The target is a putative NAD(P)H nitroreductase from Pseudomonadota.

Target sequence: MDAIDALISRRSAIRLVDPAPSGQALEQILTAAARAPDHGKLRPWRFILIRGDDRKRLGAVFADAMLEQDPDAPEPLVEKRRQAPLRAPLIVTVAAKVDHTHPKIPAIEQIVAAGCAAQNIMVAAGALGFGCMWKTGAPAYDPAVKQALGLAETDEIVGFLYLGTEPTEPPQVRRPEAAEFATEWTAQAAGS

Starting binder sequence: MPEYLKELKKYSTKTLLYFIPHLEYEIYYEYADGPENGDPEDVKYLEQVKKAYEIFKKEREEQ

Computed backbone of the complex, before any changes:
Amino acid sequence: MDAIDALISRRSAIRLVDPAPSGQALEQILTAAARAPDHGKLRPWRFILIRGDDRKRLGAVFADAMLEQDPDAPEPLVEKRRQAPLRAPLIVTVAAKVDHTHPKIPAIEQIVAAGCAAQNIMVAAGALGFGCMWKTGAPAYDPAVKQALGLAETDEIVGFLYLGTEPTEPPQVRRPEAAEFATEWTAQAAGS
Amino acid sequence: MPEYLKELKKYSTKTLLYFIPHLEYEIYYEYADGPENGDPEDVKYLEQVKKAYEIFKKEREEQ
């Protein structure tokens, strides 16, 4: 697939089933992720692969975190949260291990590097014929979820990337024109 | 009576109202790519909860 086509055609999956990326395909996806640009060569990204029954364990972590934050959460909402990781056969959690004491590279650049890695996962998965969706929500910012994943509170979960096969064609998504977000920087006119 | 109304009747109108913003957040804001990419089954459930809320709110006000 042409690289421009892969970038322009990128979309989020709605429904994901088996097979997940595995073997060489998964190695290629993670290799692409690790090729993200990285100020200071800090390698701040971490890729945590969750599949099979471990998705149920992640769901339990999400549900317990919800109840800890809101003990009055209605049971159907808690159960929906518990089931969320089962929506795809593979979850790649992308995190930034952030060095807040680095003398030169600010935290935002480290987090952005991990975000670029997450985007590369989506593009590479699409180019290999897989679907991906990138989710965040309350679990991404919850200290208990971070702890369960082996992350510090000062680290950032960039996203939970759900990966699998799309069983149906997703609906079309309208996208704004890129020119809406681009501005020529010029000298201000004199005499205003 | 639709099965979803039987399931939802056991919740108070306060609880149903609690569902709505949480479901909306999960459907439309947790996904990178906006509302069009919500799971159709989740959208259907949200619509069922909203409908149940309006039905049961009227019934309970008339009592």

All structures and binding outcomes described here are computational predictions, not measurements.

Q: How does the starting binder fare with alanine in place of Glu26, aspartate in place of Glu30 and glycine in place of Ala32?

A: Predicted binding is much weaker, so the starting binder remains the incumbent. Its Glu26, in the second helix, forms salt bridges with target Lys80 and Arg81. In the following loop, Glu30 pairs with target Lys135, while the backbones of Glu30 and Ala32 hydrogen-bond to target Thr136 and Trp134. Glycine may loosen that loop, but the variant has no reliable pose and no single mutation can be blamed.

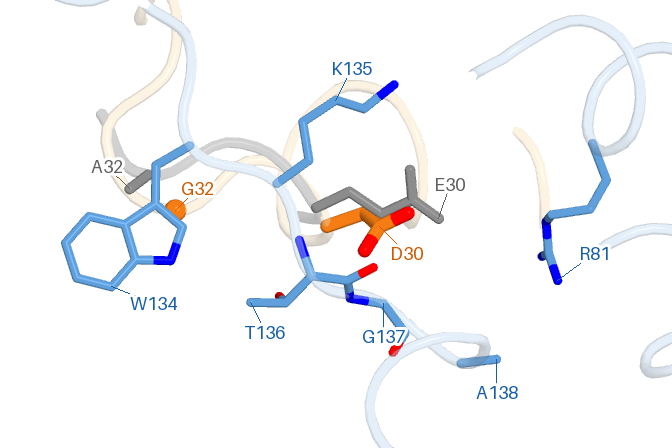
Aspartate in place of Glu30 and glycine in place of Ala32 near target Trp134, Lys135 and Thr136, with old side chains gray, new ones orange and target residues blue. Each close-up shows one of several predicted models, with close polar atoms joined by dashes; some don't hold up in repeat predictions, and the text doesn't count them.

Q: What happens with tryptophan in place of Phe19?

A: Predicted binding is essentially unchanged, and the incumbent stays. From the second helix, either ring rests against target Pro74, Pro76 and Leu77. This nonpolar patch appears to accept a larger aromatic group without rewarding it.

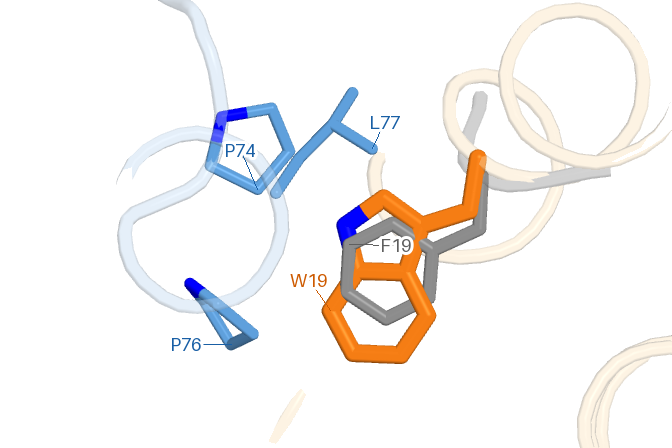
Tryptophan in place of Phe19, with target Pro74, Pro76 and Leu77.

Q: What about aspartate in place of Leu23, histidine in place of Ala32 and alanine in place of Pro40?

A: The combination is computed to be unfavorable and is dropped. The incumbent's Leu23 lies against target Leu77 and Lys80, and its Ala32 fits beside target Trp134. Pro40, in the third helix, has no lasting contact. A charge beside the target's leucine or extra bulk in the loop could be costly, though without a dependable pose both remain guesses.

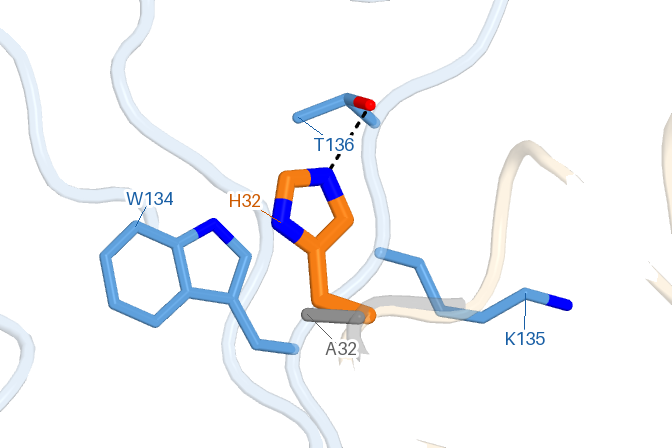
Histidine in place of Ala32, with target Trp134, Lys135 and Thr136.

Q: What is the effect of lysine in place of Asp42?

A: It is predicted to weaken binding greatly, and the incumbent holds. Asp42, in the third helix, forms a salt bridge with target Lys80. The variant cannot be placed with confidence, but repulsion is a likely cause, since lysine would bring a positive charge toward target Lys80 and nearby Arg87.

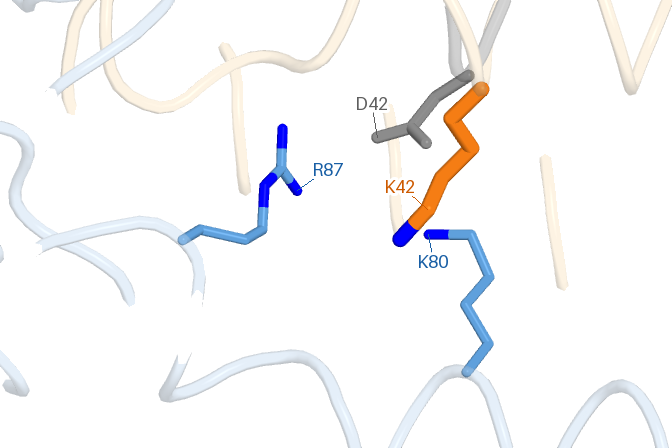
Lysine in place of Asp42, overlaid on the incumbent's pose, with target Lys80 and Arg87.

Q: How does a design do with alanine in place of Leu23, arginine in place of Glu30 and phenylalanine in place of Tyr31?

A: Predicted binding is weaker, so none is kept. Alanine offers less surface than Leu23 for covering target Leu77, and arginine puts a like charge where Glu30 pairs with target Lys135. Phenylalanine lacks the hydroxyl with which Tyr31 can hydrogen-bond to target Arg87. The modelled pose is too uncertain to show which matters.

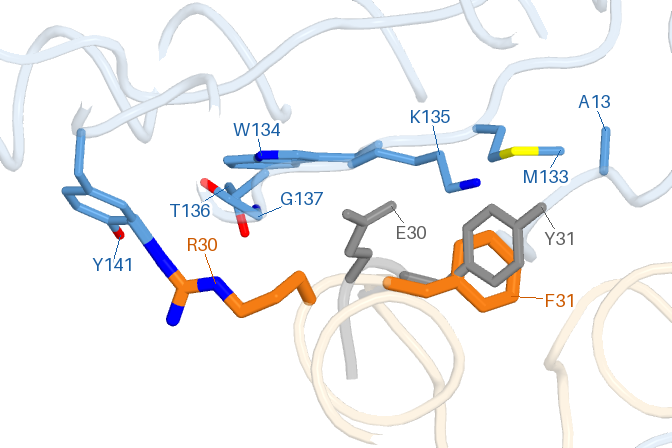
Arginine in place of Glu30 and phenylalanine in place of Tyr31, with target Met133, Lys135 and Thr136.

Q: What comes of leucine in place of Tyr11, phenylalanine in place of His22 and glutamine in place of Asn37?

A: Together they are predicted to be harmless but no real help, and the incumbent stays. Leu11 keeps the tyrosine's contact with target Pro76. Phe22, in the second helix, touches target Met66 and Arg81 as well as the Leu77 that histidine reaches. In the loop, Gln37 finds target Pro171, while binder Phe19 loses target Pro74. Added contacts need not improve a prediction.

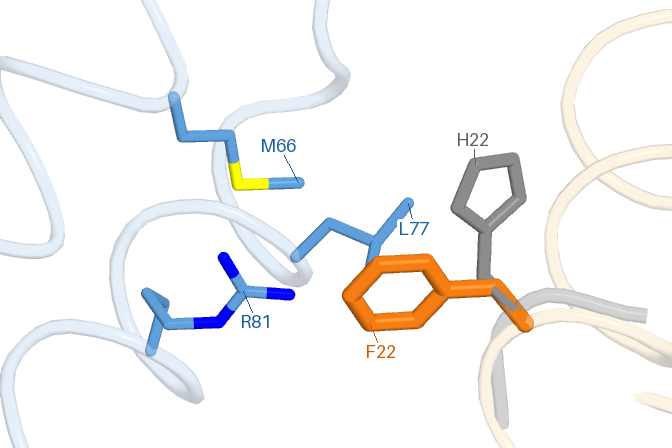
Phenylalanine in place of His22, with target Met66, Leu77 and Arg81.

Q: What happens with methionine in place of Phe19?

A: Predicted binding is much stronger, and this design becomes the incumbent. Met19 touches the same target residues as phenylalanine and tryptophan, namely Pro74, Pro76 and Leu77. Elsewhere, binder Asp39 gains a contact with target Ile14. The contacts alone do not explain so large a gain, but a slender, flexible side chain may fit this patch better than either rigid ring.

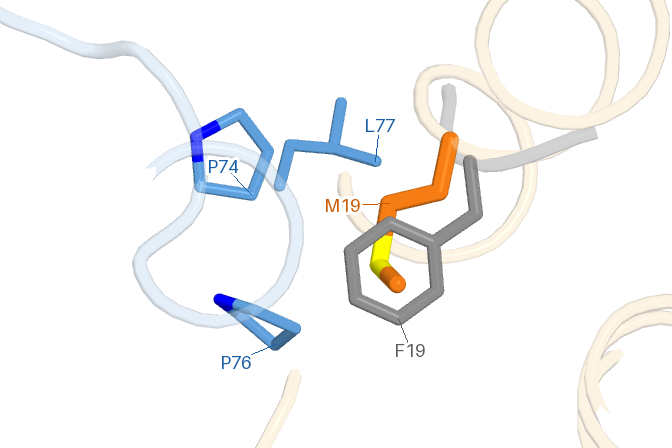
Methionine in place of Phe19, with target Pro74, Pro76 and Leu77.

Q: What about asparagine in place of both Glu30 and Tyr31, with glycine in place of Glu61?

A: The set is predicted to strengthen binding, and all three join Met19 in the new incumbent. Asn30 gives up the salt bridge to target Lys135 but lies against that residue, hydrogen-bonds to it through the binder's backbone, and also bonds to the backbone of target Thr136. Asn31 only grazes target Ser12, whereas tyrosine rested on target Met133 and Lys135. Position 61 has no steady contact either way.

Elsewhere in the binder, Asp33 gains contacts with target Arg11 and the Ser12 backbone, and Tyr25 meets target Gly137. Glu26 loses both salt bridges, and Ala32 loses its hydrogen bond to target Ser12. Smaller polar residues may let the loop settle better, but the credit cannot be divided among the mutations.

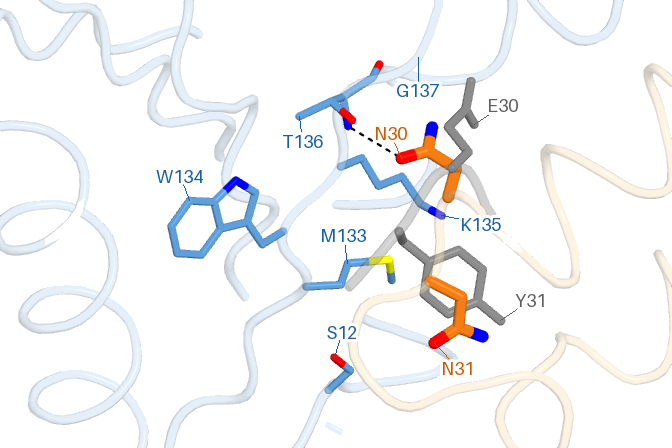
Asparagine in place of Glu30 and Tyr31, with target Ser12, Met133, Lys135 and Thr136.

Q: What is the effect of glutamate in place of Thr15?

A: Predicted binding barely moves, and the incumbent is retained. Both side chains touch target Pro74 from the second helix, and the new charge finds no partner. Binder Tyr18 gains some contact with target Asp70, Asn30 exchanges hydrogen bonds, and Asp33 loses its recently gained contacts, with no evident net benefit.

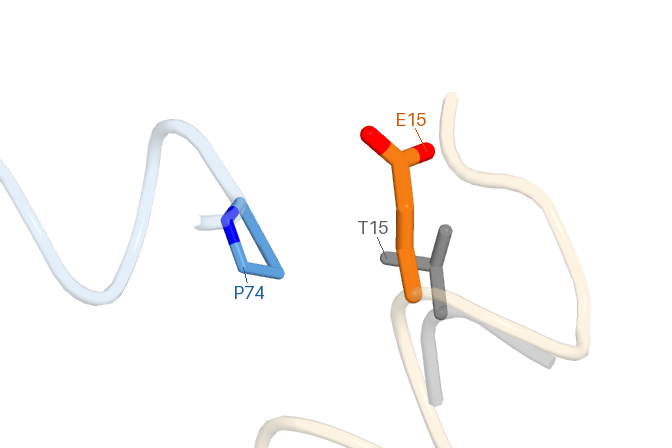
Glutamate in place of Thr15, with target Pro74.

Q: How does aspartate in place of Glu41 fare?

A: It is computed to be neutral and is not adopted. In the third helix, Glu41 only brushes target Arg15, whereas the shorter aspartate forms a salt bridge with it. That gain may be offset as binder Asn37 loses contact with target Val173 and binder Asp39 with target Ile14.

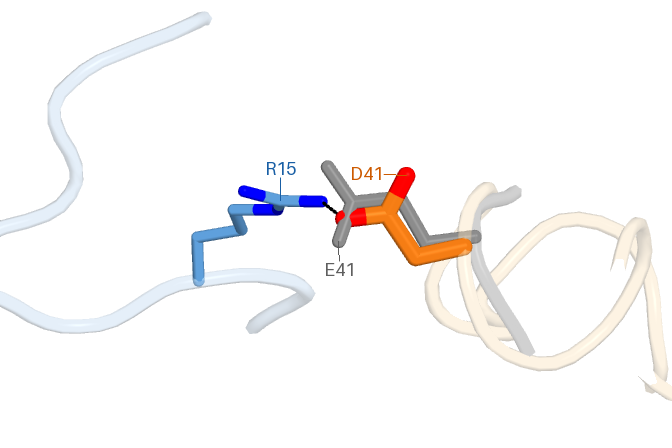
Aspartate in place of Glu41, with target Arg15.

Q: What if aspartate in place of Glu41 comes with glutamate in place of Met1 and proline in place of Gly38?

A: Predicted binding is about the same, so the incumbent stands. Asp41 again pairs with target Arg15, and position 1 makes no lasting contact. Pro38 lacks the glycine's faint touch on target Ile14, and its neighbor Asn37 loses target Val173 and a hydrogen bond to the target's Ser12 backbone. Once more, the added salt bridge comes with losses in the loop.

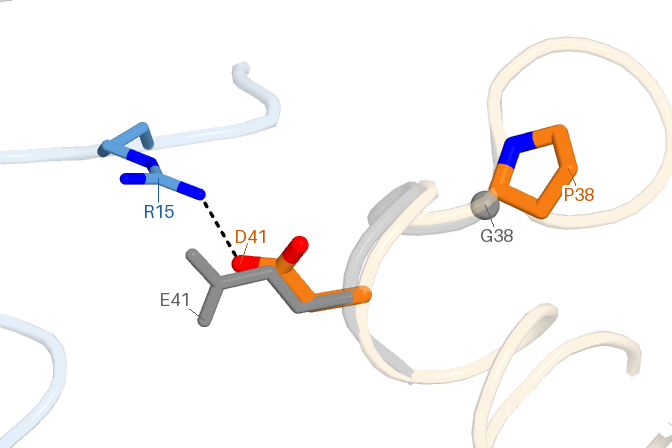
Aspartate in place of Glu41 and proline in place of Gly38, with target Arg15.

Q: What comes of serine in place of Tyr18, tyrosine in place of His22 and phenylalanine in place of Asp39?

A: The combination is predicted to be very harmful and is discarded. Tyr18, in the second helix, hydrogen-bonds to target Asp70 and covers target Pro74 and Leu77, whereas serine hardly reaches Pro74. In the loop, Phe39 touches target Ile14 and Arg87 but cannot replace the aspartate's salt bridges to target Arg15 and Arg87. Binder Asn37 and Tyr45 also lose contacts.

Tyr22 adds contacts with target Met66 and Arg81, including a hydrogen bond to the latter. Since a similar ring was tolerated there earlier, positions 18 and 39 are the likelier causes, though neither is tested alone.

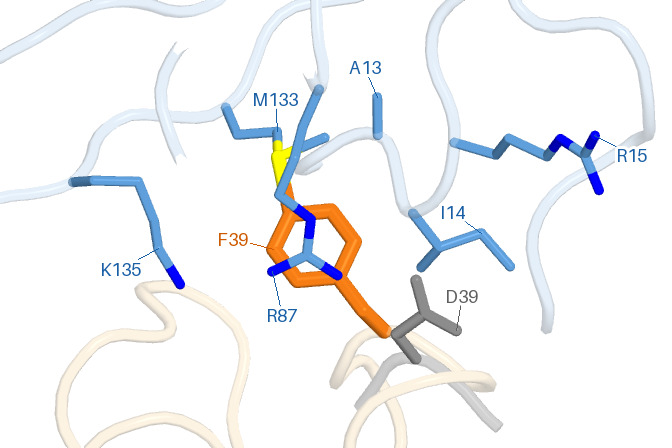
Phenylalanine in place of Asp39, with target Ile14, Arg15 and Arg87.

Q: What happens with phenylalanine in place of Tyr45?

A: No clear change in binding is predicted, and the incumbent stays. This third-helix ring still lies against target Lys80 and now reaches target Pro76, suggesting that the hydroxyl is dispensable. In the binder's loop, Asn31 gains contacts, Asp33 loses some and Asn30 switches a hydrogen bond.

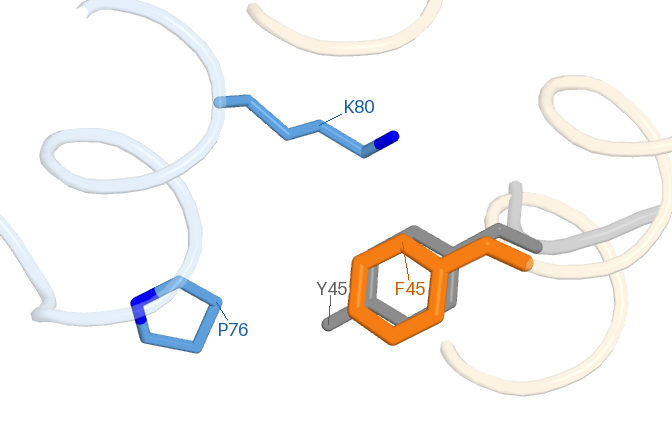
Phenylalanine in place of Tyr45, with target Pro76 and Lys80.

Q: How does leucine in place of Tyr11 do on its own?

A: It is predicted to be harmless, without displacing the incumbent. From the loop before the second helix, tyrosine rests on target Pro76, while leucine only skims it. That contact probably contributes little.

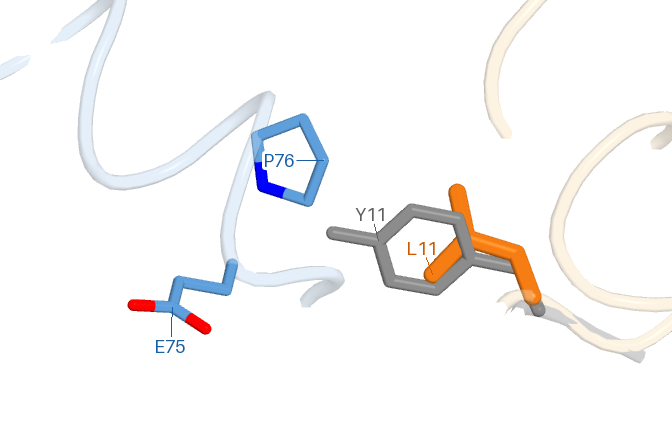
Leucine in place of Tyr11, with target Glu75 and Pro76.

Q: What about glutamate in place of Met1 on its own?

A: Predicted binding holds level, and the mutation is not kept. Neither residue at the binder's amino terminus makes steady contact with the target, which probably explains why the added charge matters so little.

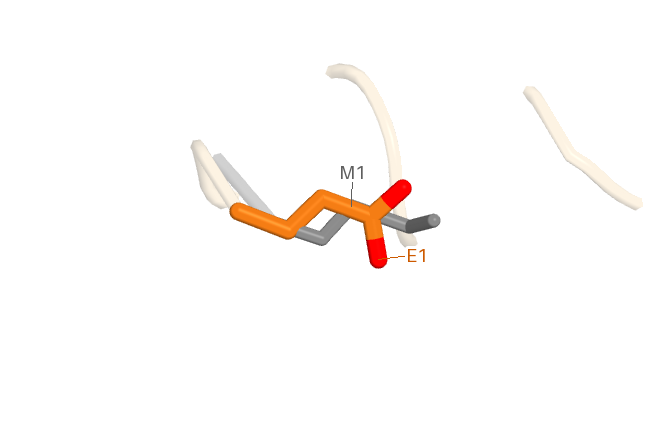
Glutamate in place of Met1, with no target residue close enough to be drawn.

Q: What is the effect of glutamine in place of Glu36?

A: The mutation is computed to be neither favorable nor unfavorable, leaving the incumbent in place. Gln36 loses the loop contact that glutamate makes with target Val173, and binder Asp42 loses its salt bridge to target Lys80. This suggests that the earlier harm from lysine at position 42 involves more than a missing salt bridge.

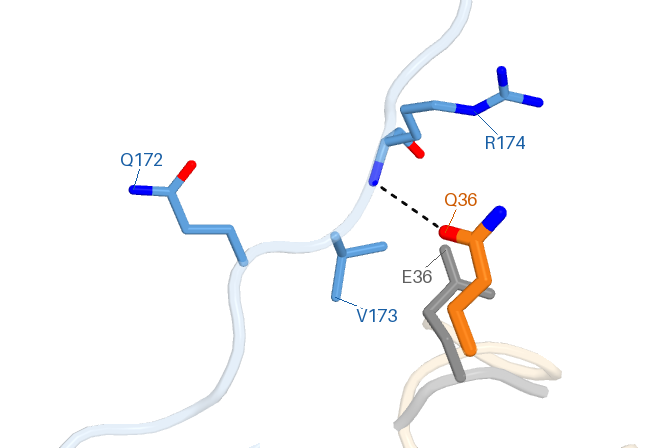
Glutamine in place of Glu36, with target Gln172, Val173 and Arg174.

The best design overall carries Met19, Asn30, Asn31 and Gly61. Its interface is modelled with confidence, and its predicted binding is much stronger than that of the starting binder.

Final binder sequence: MPEYLKELKKYSTKTLLYMIPHLEYEIYYNNADGPENGDPEDVKYLEQVKKAYEIFKKERGEQ

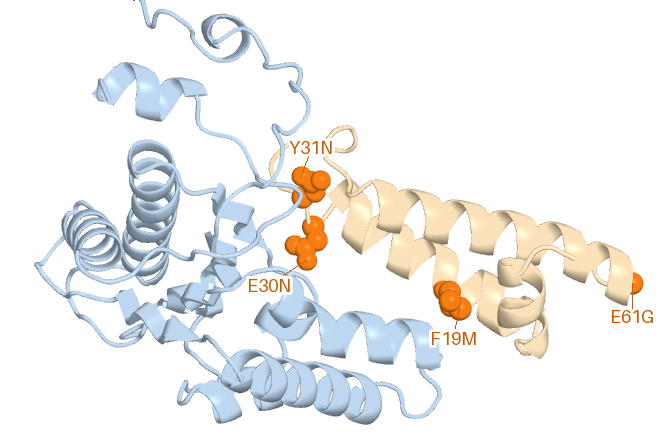
The whole final complex, with the target pale blue, the binder pale orange and the side chains that differ from the start as orange spheres.

The predictions favor a binder whose second helix covers the target's Pro74, Pro76 and Leu77 with nonpolar side chains. Methionine at position 19 is the clearest preference, ahead of phenylalanine or tryptophan. Leu23 and Tyr18, which also hydrogen-bonds to target Asp70, appear worth keeping, although each is changed only alongside other mutations.

In the binder's loop, the predictions favor the set containing asparagines at 30 and 31, with Asn30 hydrogen-bonding at target Lys135 and Thr136. Acidic side chains suit the target's basic surface: Asp33, which is never varied, pairs with target Arg10 and Arg175, Asp39 with target Arg15 and Arg87, and Asp42 with target Lys80 and Arg87. Binder positions 1, 11, 15, 36, 41 and 45 tolerate the replacements tried.

The clearest thing to avoid is lysine at position 42. Designs that shrink Tyr18, remove the charge of Asp39, put arginine at position 30, or replace Leu23 or Ala32 are also predicted to bind more weakly, though always with other mutations present. An extra contact or salt bridge is not enough by itself to strengthen predicted binding.